The surface that this antibody covers is mostly helical. Small residues such as alanine, serine and threonine sit beside larger greasy ones such as leucine, valine and tryptophan, with acidic residues and an occasional positive charge among them, and a short loop adds one more acid. The target is a MazG-like family protein from Bacillota, and the sequence shown may be one domain of it. The binder is an antibody Fv, a heavy-chain variable domain paired with a light-chain variable domain. Every structure here is a model, and every reported effect on binding comes from a computed interface score, not from an experiment.

Target sequence: MSSPGLQGSLARHVKTVEWLKAELVASVASLLRASLDGDGEALGETLATVVVATSVLARRLGIDYDDLERKVAAQVRANIQEEHQLERWYGDFSALERHLRESRRG

Starting design, heavy chain and light chain: VH: EVQLQQSGAELVRAGSSVKMSCKASGYTFTDSSMNWVKQRPGQGLEWIGYIRPKSGSTKYNEKFKGKTTLTVDKSSSTAYMQLRSLTSEDSAVYFCARSGPFFQDPPMDYWGQGTTLTVSS VL: DIQMTQTTSSLSASLGDRVTISCRASQDIYNLLNWYQQKPDGTVSLLIYYASFLQSGVPSRFSGSGSGTDYSLTISNLEQEDIATYFCQQFFLYPFTFGGGTKLEIK

The predicted pose of the binder on its target:
Amino acid sequence: MSSPGLQGSLARHVKTVEWLKAELVASVASLLRASLDGDGEALGETLATVVVATSVLARRLGIDYDDLERKVAAQVRANIQEEHQLERWYGDFSALERHLRESRRG
Amino acid sequence: EVQLQQSGAELVRAGSSVKMSCKASGYTFTDSSMNWVKQRPGQGLEWIGYIRPKSGSTKYNEKFKGKTTLTVDKSSSTAYMQLRSLTSEDSAVYFCARSGPFFQDPPMDYWGQGTTLTVSS
Amino acid sequence: DIQMTQTTSSLSASLGDRVTISCRASQDIYNLLNWYQQKPDGTVSLLIYYASFLQSGVPSRFSGSGSGTDYSLTISNLEQEDIATYFCQQFFLYPFTFGGGTKLEIK
């Protein structure tokens, strides 16, 4: 027989993951609204919310922050190597890679 | 507990202006947007807009832009809505409703009791 | 603007019944939908947010479901205090818009 504490803990985990998915969708909708309005301050806030919601959701799904960072770094490197159009036009992936390296420098 | 206490009923003449209030308590006023909603008799609900108390920034439903002005007084935790150039179409109950203190613009989780406005010709 | 349609404007049911109130959006709103209850005295309260999450303090006999353009509110084991008008509301795009309401009466 299952203990009430274990079953309650599993139910809370499932509800939390579903809530975080909903928060992520809502934050993207907020970003869309801010973009359509040309509201620069709201754009910065909503982008930050998307990052926070994504990071916390990853942790709830068993992806720790170090693992997520490695996945982010790998995607950035791949886009530089494939000469993605954003890299060619703006150097955006190189700029992000530089930022990530500097944040890890001790 | 969260409470939104709205100002009393108003009877005003067509063509004039009115300013109604919504006093918040039980939470940090600057952490949540304040929405305003209109309900005419026998009609549904219409979102008027919101104000963010921290910055004073506003978003209006285009239908109400020009008709309404939203403001706050942070020191008294009070939101205000002014309606100008009143007509009989402005006769309604007006609600304030806060957005909850979540990551982004969350649902309107607490509502005031409503302020009834009657516009006479 | 996104139109929210509640086709049933009024509904009568018996105590203990299971009642479902429908709401349709004119486009996908990605579960960014709330349900509100307005009591006869005019009091409005949030019941359901993000289409399916129960607001704190709301009885578990209330539930929300749906996706895309089609959403519903279900009240199981209907009680006298559930006499009210129920509104859906989308918050995907501005302006935020409400359904026309469904008035529930107990016969």

Residues are numbered sequentially along each chain as shown. Each variant is built on the incumbent, the best design so far, and replaces it only if it is predicted to bind better.

Does swapping light-chain Tyr50 to Arg, together with light-chain Phe96 to Val, leave binding intact? Tyr50, in CDR-L2, rests on target Ala22, Glu23 and Ala26 and hydrogen-bonds to Glu23. Phe96, in CDR-L3, lies against target Arg33.

Result: No, it is predicted to impair binding severely, and the starting design remains the incumbent. The model gives no dependable placement for either new side chain. Val is smaller than Phe and has no aromatic ring to set against Arg33, which may contribute, but the pair cannot show which swap does the harm.

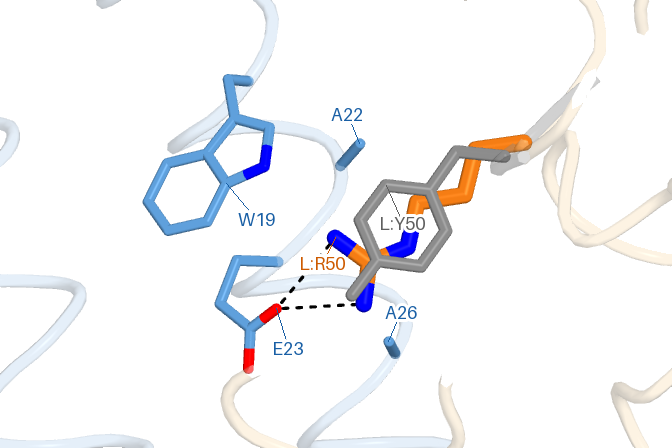
Light-chain Tyr50 to Arg, with the old side chain gray, the new one orange, and target Trp19, Ala22, Glu23 and Ala26 blue. These views use one predicted model apiece and draw its polar contacts as dashes; the discussion ignores those that don't recur across predictions.

Should heavy-chain Phe103 to Leu, paired with light-chain Leu93 to Trp, go into the affinity-maturation round? Phe103, in CDR-H3, touches target Trp19, Glu23 and Val52. Leu93, in CDR-L3, touches target Leu32.

Result: Yes; the pair is predicted to boost binding, and this variant becomes the incumbent. Leu103 keeps those three contacts, adds Thr49, and its backbone now hydrogen-bonds to Glu23. Trp93 reaches both Leu32 and Arg33. Elsewhere, heavy-chain Arg52 meets Ala42 and heavy-chain Lys54 forms a salt bridge with Glu41, while light-chain Phe92 lets go of Leu32. A likely reason is the larger aromatic surface at position 93, though the two swaps arrive together and share the credit.

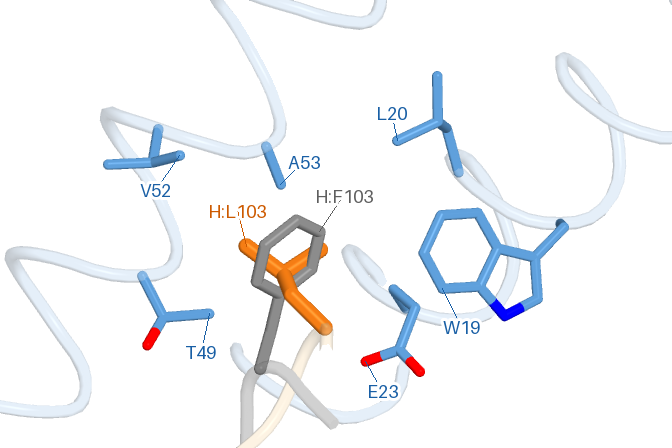
Heavy-chain Phe103 to Leu, beside target Trp19, Leu20, Glu23, Thr49, Val52 and Ala53.

Is binding gained or reduced with heavy-chain Lys59 to Leu? Lys59, in CDR-H2, makes a salt bridge with target Asp37.

Result: Neither; predicted binding is about the same, so the incumbent stands. Leu59 cannot carry a charge and leans on Arg33 instead. Heavy-chain Arg52 now forms a salt bridge with Asp37, and heavy-chain Ser55 and Ser57 engage Asp39, while three light-chain contacts disappear. Perhaps Arg52 makes up for the missing positive charge.

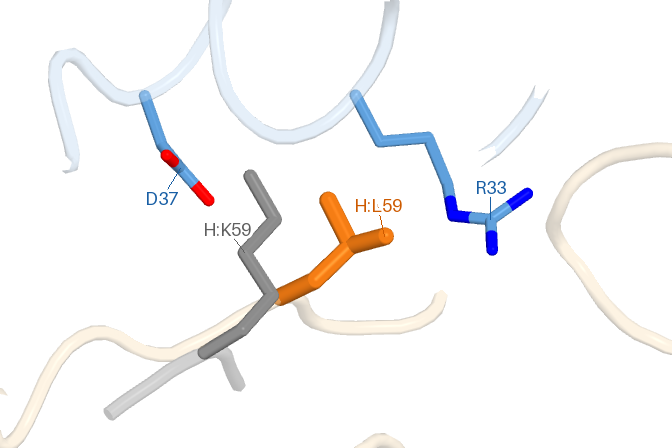
Heavy-chain Lys59 to Leu, beside target Arg33 and Asp37.

Does heavy-chain Phe102 to Ile leave binding intact? Phe102, in CDR-H3, sits over a patch of small target residues: Ala26, Ser27, Ser30 and Thr49.

Result: Yes, and it is predicted to improve it, so Ile102 is carried forward. This is a single swap, so the gain belongs to it. Yet Ile102 touches only Ser27 and Thr49, fewer residues than Phe did, while neighboring heavy-chain Leu103 picks up Ala53. The contact list alone does not explain the gain; one inference is that a smaller nonpolar side chain suits a patch of small residues.

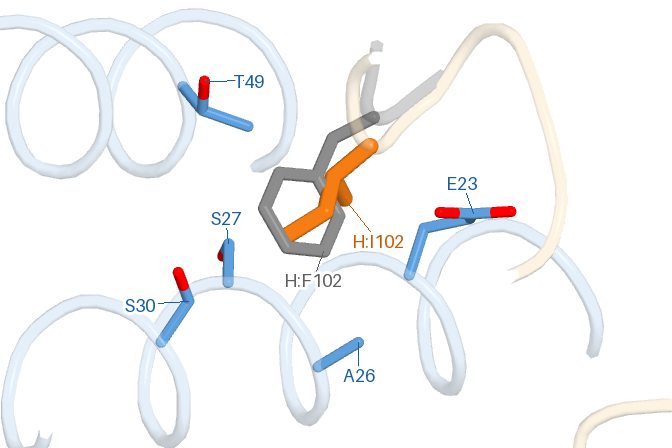
Heavy-chain Phe102 to Ile, beside target Glu23, Ala26, Ser27, Ser30 and Thr49.

Should heavy-chain Ile102 to Trp, along with light-chain Leu32 to Ala, go into the affinity-maturation round? Ile102 has the contacts just described. Leu32, in CDR-L1, covers target Val25 and Ala26.

Result: No; the pair is predicted to undermine binding badly, and the incumbent is unchanged. Neither new residue settles into a position the model trusts, so there are no new contacts to read. Trp is much bulkier than Ile and may crowd the small residues beneath it, but Ala also gives up nonpolar surface at position 32, and the two effects cannot be separated.

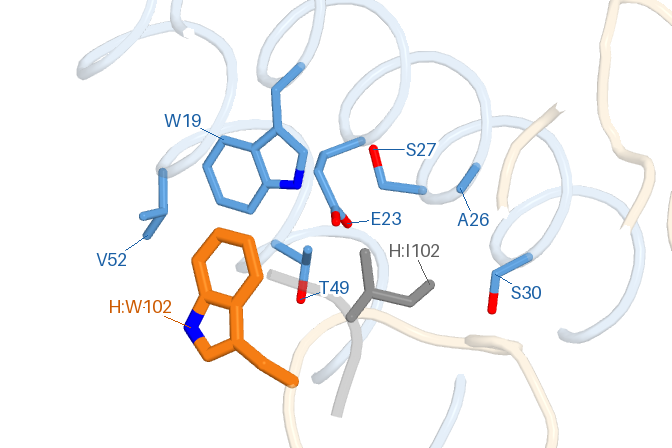
Heavy-chain Ile102 to Trp, laid onto the earlier design's pose, beside target Trp19, Glu23, Ala26, Ser27, Ser30, Thr49 and Val52.

Is binding gained or reduced with heavy-chain Ile102 to Arg and light-chain Trp93 to Lys? Ile102 still sits on target Ser27 and Thr49, and Trp93 spans Leu32, Arg33 and Leu36.

Result: Reduced, and by a large predicted margin; the incumbent holds. Again the model cannot place either side chain with confidence. Both swaps put a positive charge where a nonpolar group was, and at position 93 that charge would arrive near Arg33, which is also positive. That is a plausible cause, not an isolated one.

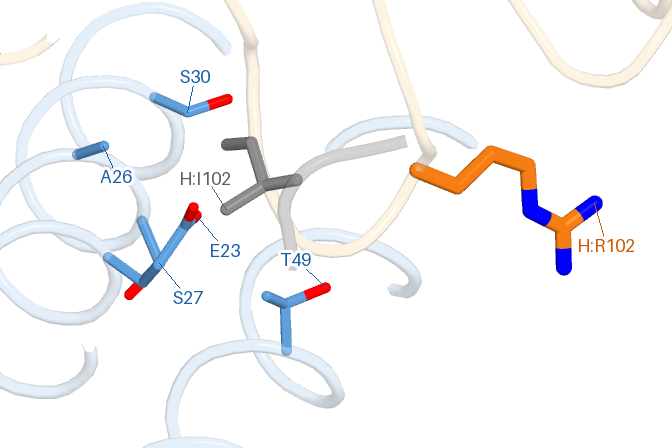
Heavy-chain Ile102 to Arg, laid onto the earlier design's pose, beside target Glu23, Ala26, Ser27, Ser30 and Thr49.

Does heavy-chain Ser57 to Phe, with light-chain Phe91 to Tyr, leave binding intact? Ser57, in CDR-H2, hydrogen-bonds to target Asp39. Phe91, in CDR-L3, contributes through its backbone, which hydrogen-bonds to Arg33.

Result: No, it is predicted to impair binding severely, and the incumbent stays. Phe57 presses against Asp37 and Asp39 but loses the hydrogen bond, while Tyr91 keeps its backbone bond to Arg33. Farther away, heavy-chain Leu103 loses its backbone bond to Glu23 and its contact with Ala53. A greasy ring is probably a poor partner for two acids, although the Tyr swap cannot be cleared of blame.

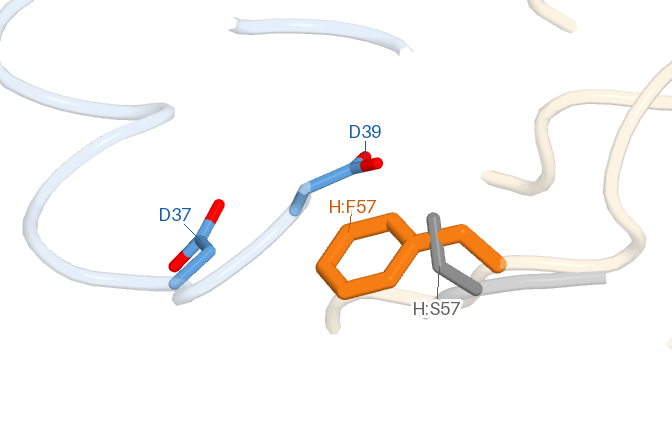
Heavy-chain Ser57 to Phe, beside target Asp37 and Asp39.

Should heavy-chain Lys59 to Arg, together with light-chain Ser52 to Lys, go into the affinity-maturation round? Lys59 holds its salt bridge with target Asp37. Ser52, in CDR-L2, has no steady contact with the target.

Result: Yes; the pair is predicted to strengthen binding, and it becomes the incumbent. Arg59 keeps the salt bridge and also lies along Leu36, while Lys52 forms a new one with Glu18. Heavy-chain Ser55 gains a hydrogen bond to Asp39, though heavy-chain Lys54 gives up its salt bridge with Glu41. Positive side chains facing acids make sense here, but the gain cannot be divided between the two swaps.

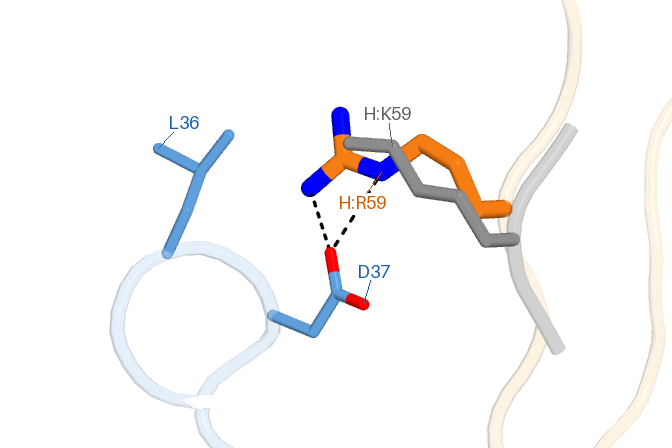
Heavy-chain Lys59 to Arg, beside target Leu36 and Asp37.

Is binding gained or reduced with light-chain Tyr94 to Arg? Tyr94, in CDR-L3, touches target Arg33, Leu36 and Asp37, and hydrogen-bonds to Asp37.

Result: Reduced, with a large predicted loss, so Tyr94 stays. No reliable position emerges for Arg94. Asp37 might have welcomed a positive charge, but Arg33 lies close by and would repel one, which may be what matters.

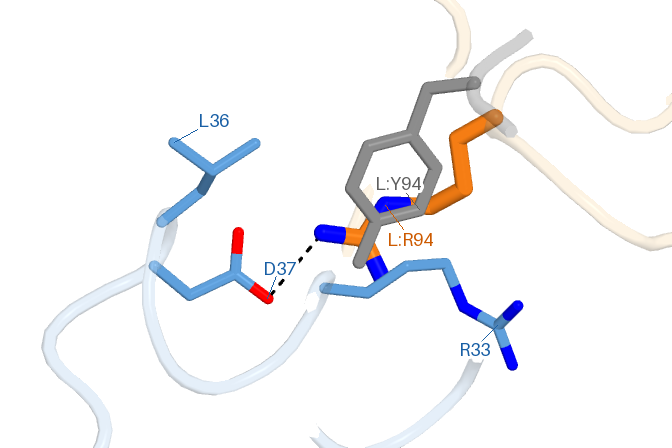
Light-chain Tyr94 to Arg, beside target Arg33, Leu36 and Asp37.

Does light-chain Trp93 to Tyr leave binding intact? Trp93 covers target Leu32, Arg33 and Leu36, and the swap keeps an aromatic ring in place.

Result: No, it is predicted to impair binding severely, and Trp93 is retained. Tyr93 still meets Arg33 and Leu36 but not Leu32. Heavy-chain Arg59 and light-chain Tyr94 both lose Leu36, and a new hydrogen bond from heavy-chain Tyr50 to Asp37 does not rescue the score. Tyr is smaller and more polar than Trp, so it probably covers this greasy surface less well.

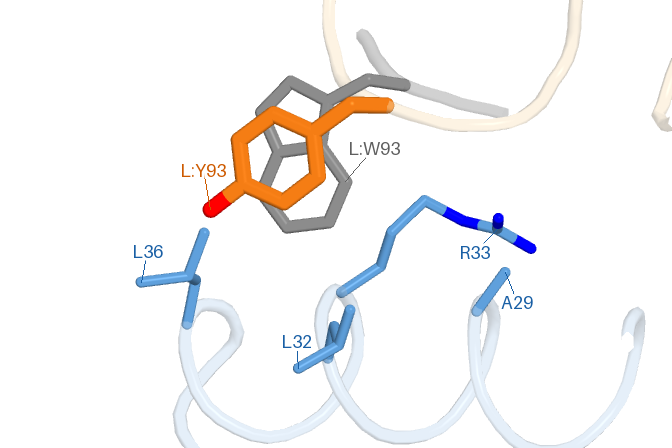
Light-chain Trp93 to Tyr, beside target Ala29, Leu32, Arg33 and Leu36.

Should heavy-chain Leu103 to Phe, with light-chain Trp93 to Leu, go into the affinity-maturation round? Both swaps restore residues of the starting design. Leu103 touches target Glu23, Thr49, Val52 and Ala53, and its backbone hydrogen-bonds to Glu23; Trp93 has the same three contacts as before.

Result: No; the pair is predicted to undermine binding badly, and the incumbent stands. Phe103 regains Trp19 but loses Thr49 and the backbone bond, while Leu93 makes no steady contact at all. The smaller side chain at position 93 likely leaves surface uncovered, though the change at 103 may matter too.

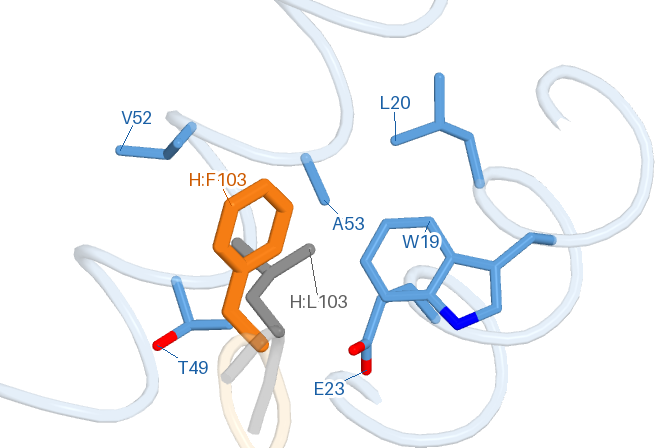
Heavy-chain Leu103 to Phe, beside target Trp19, Leu20, Glu23, Thr49, Val52 and Ala53.

Is binding gained or reduced with light-chain Tyr49 to Leu and light-chain Phe53 to Tyr? Tyr49 is a framework residue that only grazes target Trp19. Phe53, in CDR-L2, sits against Glu18, Trp19 and Ala22.

Result: Reduced, again by a large predicted margin, and the incumbent is kept. Leu49 grazes Trp19 just as Tyr did. Tyr53 gains a hydrogen bond to the backbone of Trp19 but loses Ala22, and heavy-chain Leu103 loses its backbone bond to Glu23. The local changes look too modest to explain so large a drop, and the pair leaves the cause open.

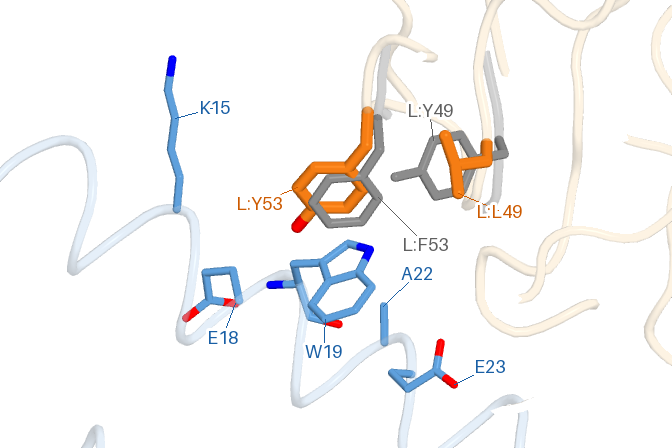
Light-chain Phe53 to Tyr and Tyr49 to Leu, beside target Lys15, Glu18, Trp19, Ala22 and Glu23.

Does light-chain Phe96 to Val, now tried alone, leave binding intact? Phe96 still lies against target Arg33.

Result: No, it is predicted to impair binding severely, and Phe96 stays. Val96 has no trustworthy placement. With no partner swap to share the blame, the loss belongs to this change, probably because Val lacks the size and aromatic ring that Phe offers Arg33.

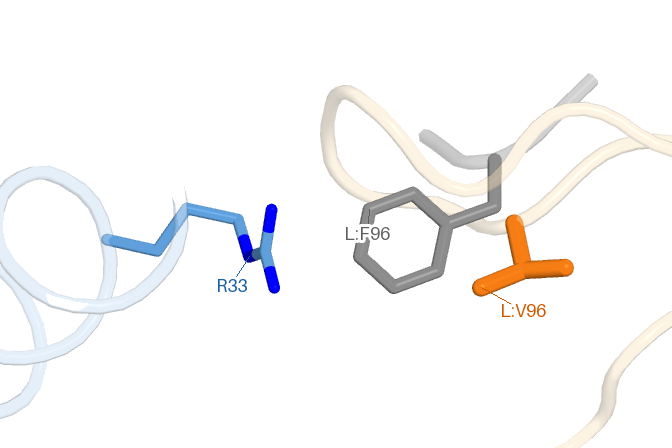
Light-chain Phe96 to Val, beside target Arg33.

Should heavy-chain Ile102 to Leu, with light-chain Tyr94 to Ala, go into the affinity-maturation round? Ile102 now touches target Ala26, Ser27 and Thr49. Tyr94 contacts Arg33, Leu36 and Asp37 and hydrogen-bonds to Asp37.

Result: Optional; predicted binding is about the same, so the incumbent is not replaced. Leu102 keeps all three contacts, as its similar size and greasiness would suggest. Ala94 merely grazes Arg33, yet heavy-chain Tyr50 now hydrogen-bonds to Asp37, which may offset part of the loss. A small benefit from one swap could also be hiding a small cost from the other.

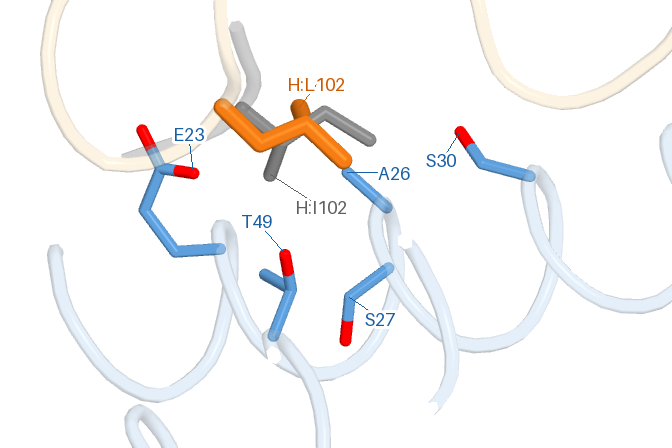
Heavy-chain Ile102 to Leu, beside target Glu23, Ala26, Ser27, Ser30 and Thr49.

Is binding gained or reduced with heavy-chain Asp31 to Ser and light-chain Trp93 to Ser? Asp31, in CDR-H1, has no steady contact with the target, whereas Trp93 covers Leu32, Arg33 and Leu36.

Result: Reduced, with a large predicted loss; the incumbent remains. Ser31 makes no steady contact either, and Ser93 only skims Arg33. Light-chain Tyr94 also loses its packing against Leu36 and Asp37. The likelier culprit is position 93, where a small polar side chain replaces a large aromatic one, but the pairing leaves some doubt.

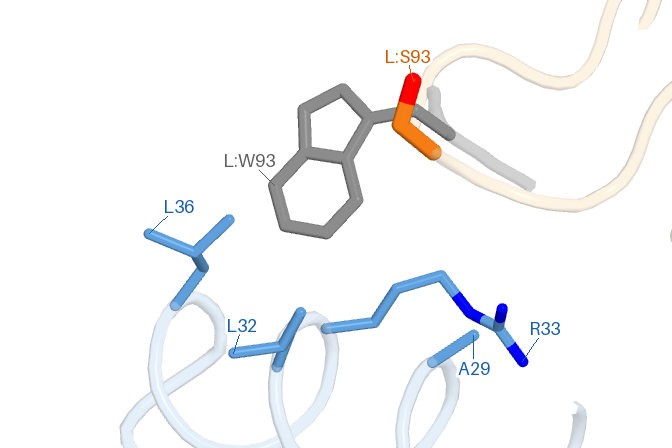
Light-chain Trp93 to Ser, beside target Ala29, Leu32, Arg33 and Leu36.

Does light-chain Phe53 to Val, with light-chain Phe91 to Asp, leave binding intact? Phe53 touches target Glu18, Trp19 and Ala22, and the backbone of Phe91 hydrogen-bonds to Arg33.

Result: No, it is predicted to impair binding severely, and the incumbent stands. Val53 reaches only Trp19, and light-chain Lys52 loses its salt bridge with Glu18. Asp91 keeps the backbone bond. Val's smaller size plausibly explains the lost contacts at 53, but the new charge at 91 may also do harm.

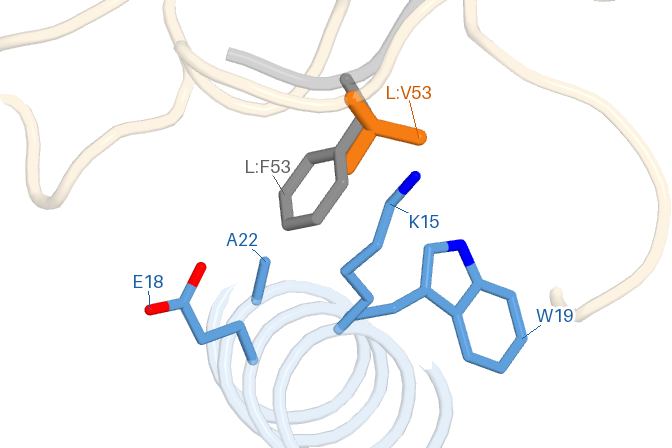
Light-chain Phe53 to Val, beside target Lys15, Glu18, Trp19 and Ala22.

The overall best is therefore the variant that brought in heavy-chain Arg59 and light-chain Lys52, on top of heavy-chain Ile102 and Leu103 and light-chain Trp93. It is predicted to bind far better than the starting design, and the model is moderately confident in its interface.

Best design, heavy chain and light chain: VH: EVQLQQSGAELVRAGSSVKMSCKASGYTFTDSSMNWVKQRPGQGLEWIGYIRPKSGSTRYNEKFKGKTTLTVDKSSSTAYMQLRSLTSEDSAVYFCARSGPILQDPPMDYWGQGTTLTVSS VL: DIQMTQTTSSLSASLGDRVTISCRASQDIYNLLNWYQQKPDGTVSLLIYYAKFLQSGVPSRFSGSGSGTDYSLTISNLEQEDIATYFCQQFFWYPFTFGGGTKLEIK

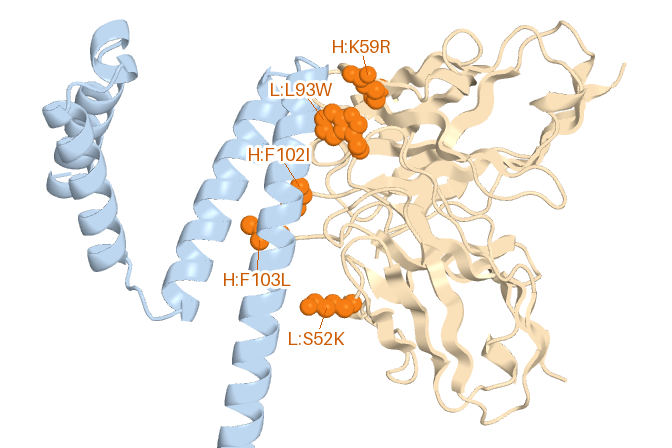
The whole final complex, with the target pale blue, the binder pale orange, and the side chains that differ from the start as orange spheres.

What, then, does this target want from a binder? The predictions favor a broad aromatic surface from the light chain over Leu32, Arg33 and Leu36. Trp at light-chain 93 is the clearest case: even Tyr, tried alone, costs a great deal, and Leu, Lys and Ser all appear in losing pairs. Phe at light-chain 96 also matters, since Val fails alone. Light-chain 94 is subtler: Arg is strongly disfavored, yet Ala is tolerated when heavy-chain 102 becomes Leu.

Over the small residues Ala26, Ser27 and Thr49, heavy-chain 102 favors a mid-sized nonpolar side chain. Ile beats Phe, Leu appears acceptable, and Trp and Arg occur only in losing pairs. Next to it, Leu at 103 belongs to a winning pair, and its return to Phe belongs to a losing one. Phe at light-chain 53 looks worth keeping near Trp19, though both of its replacements were tested alongside other swaps.

Around the edge, the acids favor positive or hydrogen-bonding partners: heavy-chain Arg59 for Asp37, light-chain Lys52 for Glu18, and heavy-chain Ser55 and Ser57 for Asp39. The charge at 59 is not strictly required, since Leu there scores about the same when Arg52 can reach Asp37. The predictions advise against adding positive charge beside Arg33, shrinking the light-chain aromatics at 93 and 96, or setting a greasy ring against the acidic edge, though that last warning rests on a single paired variant.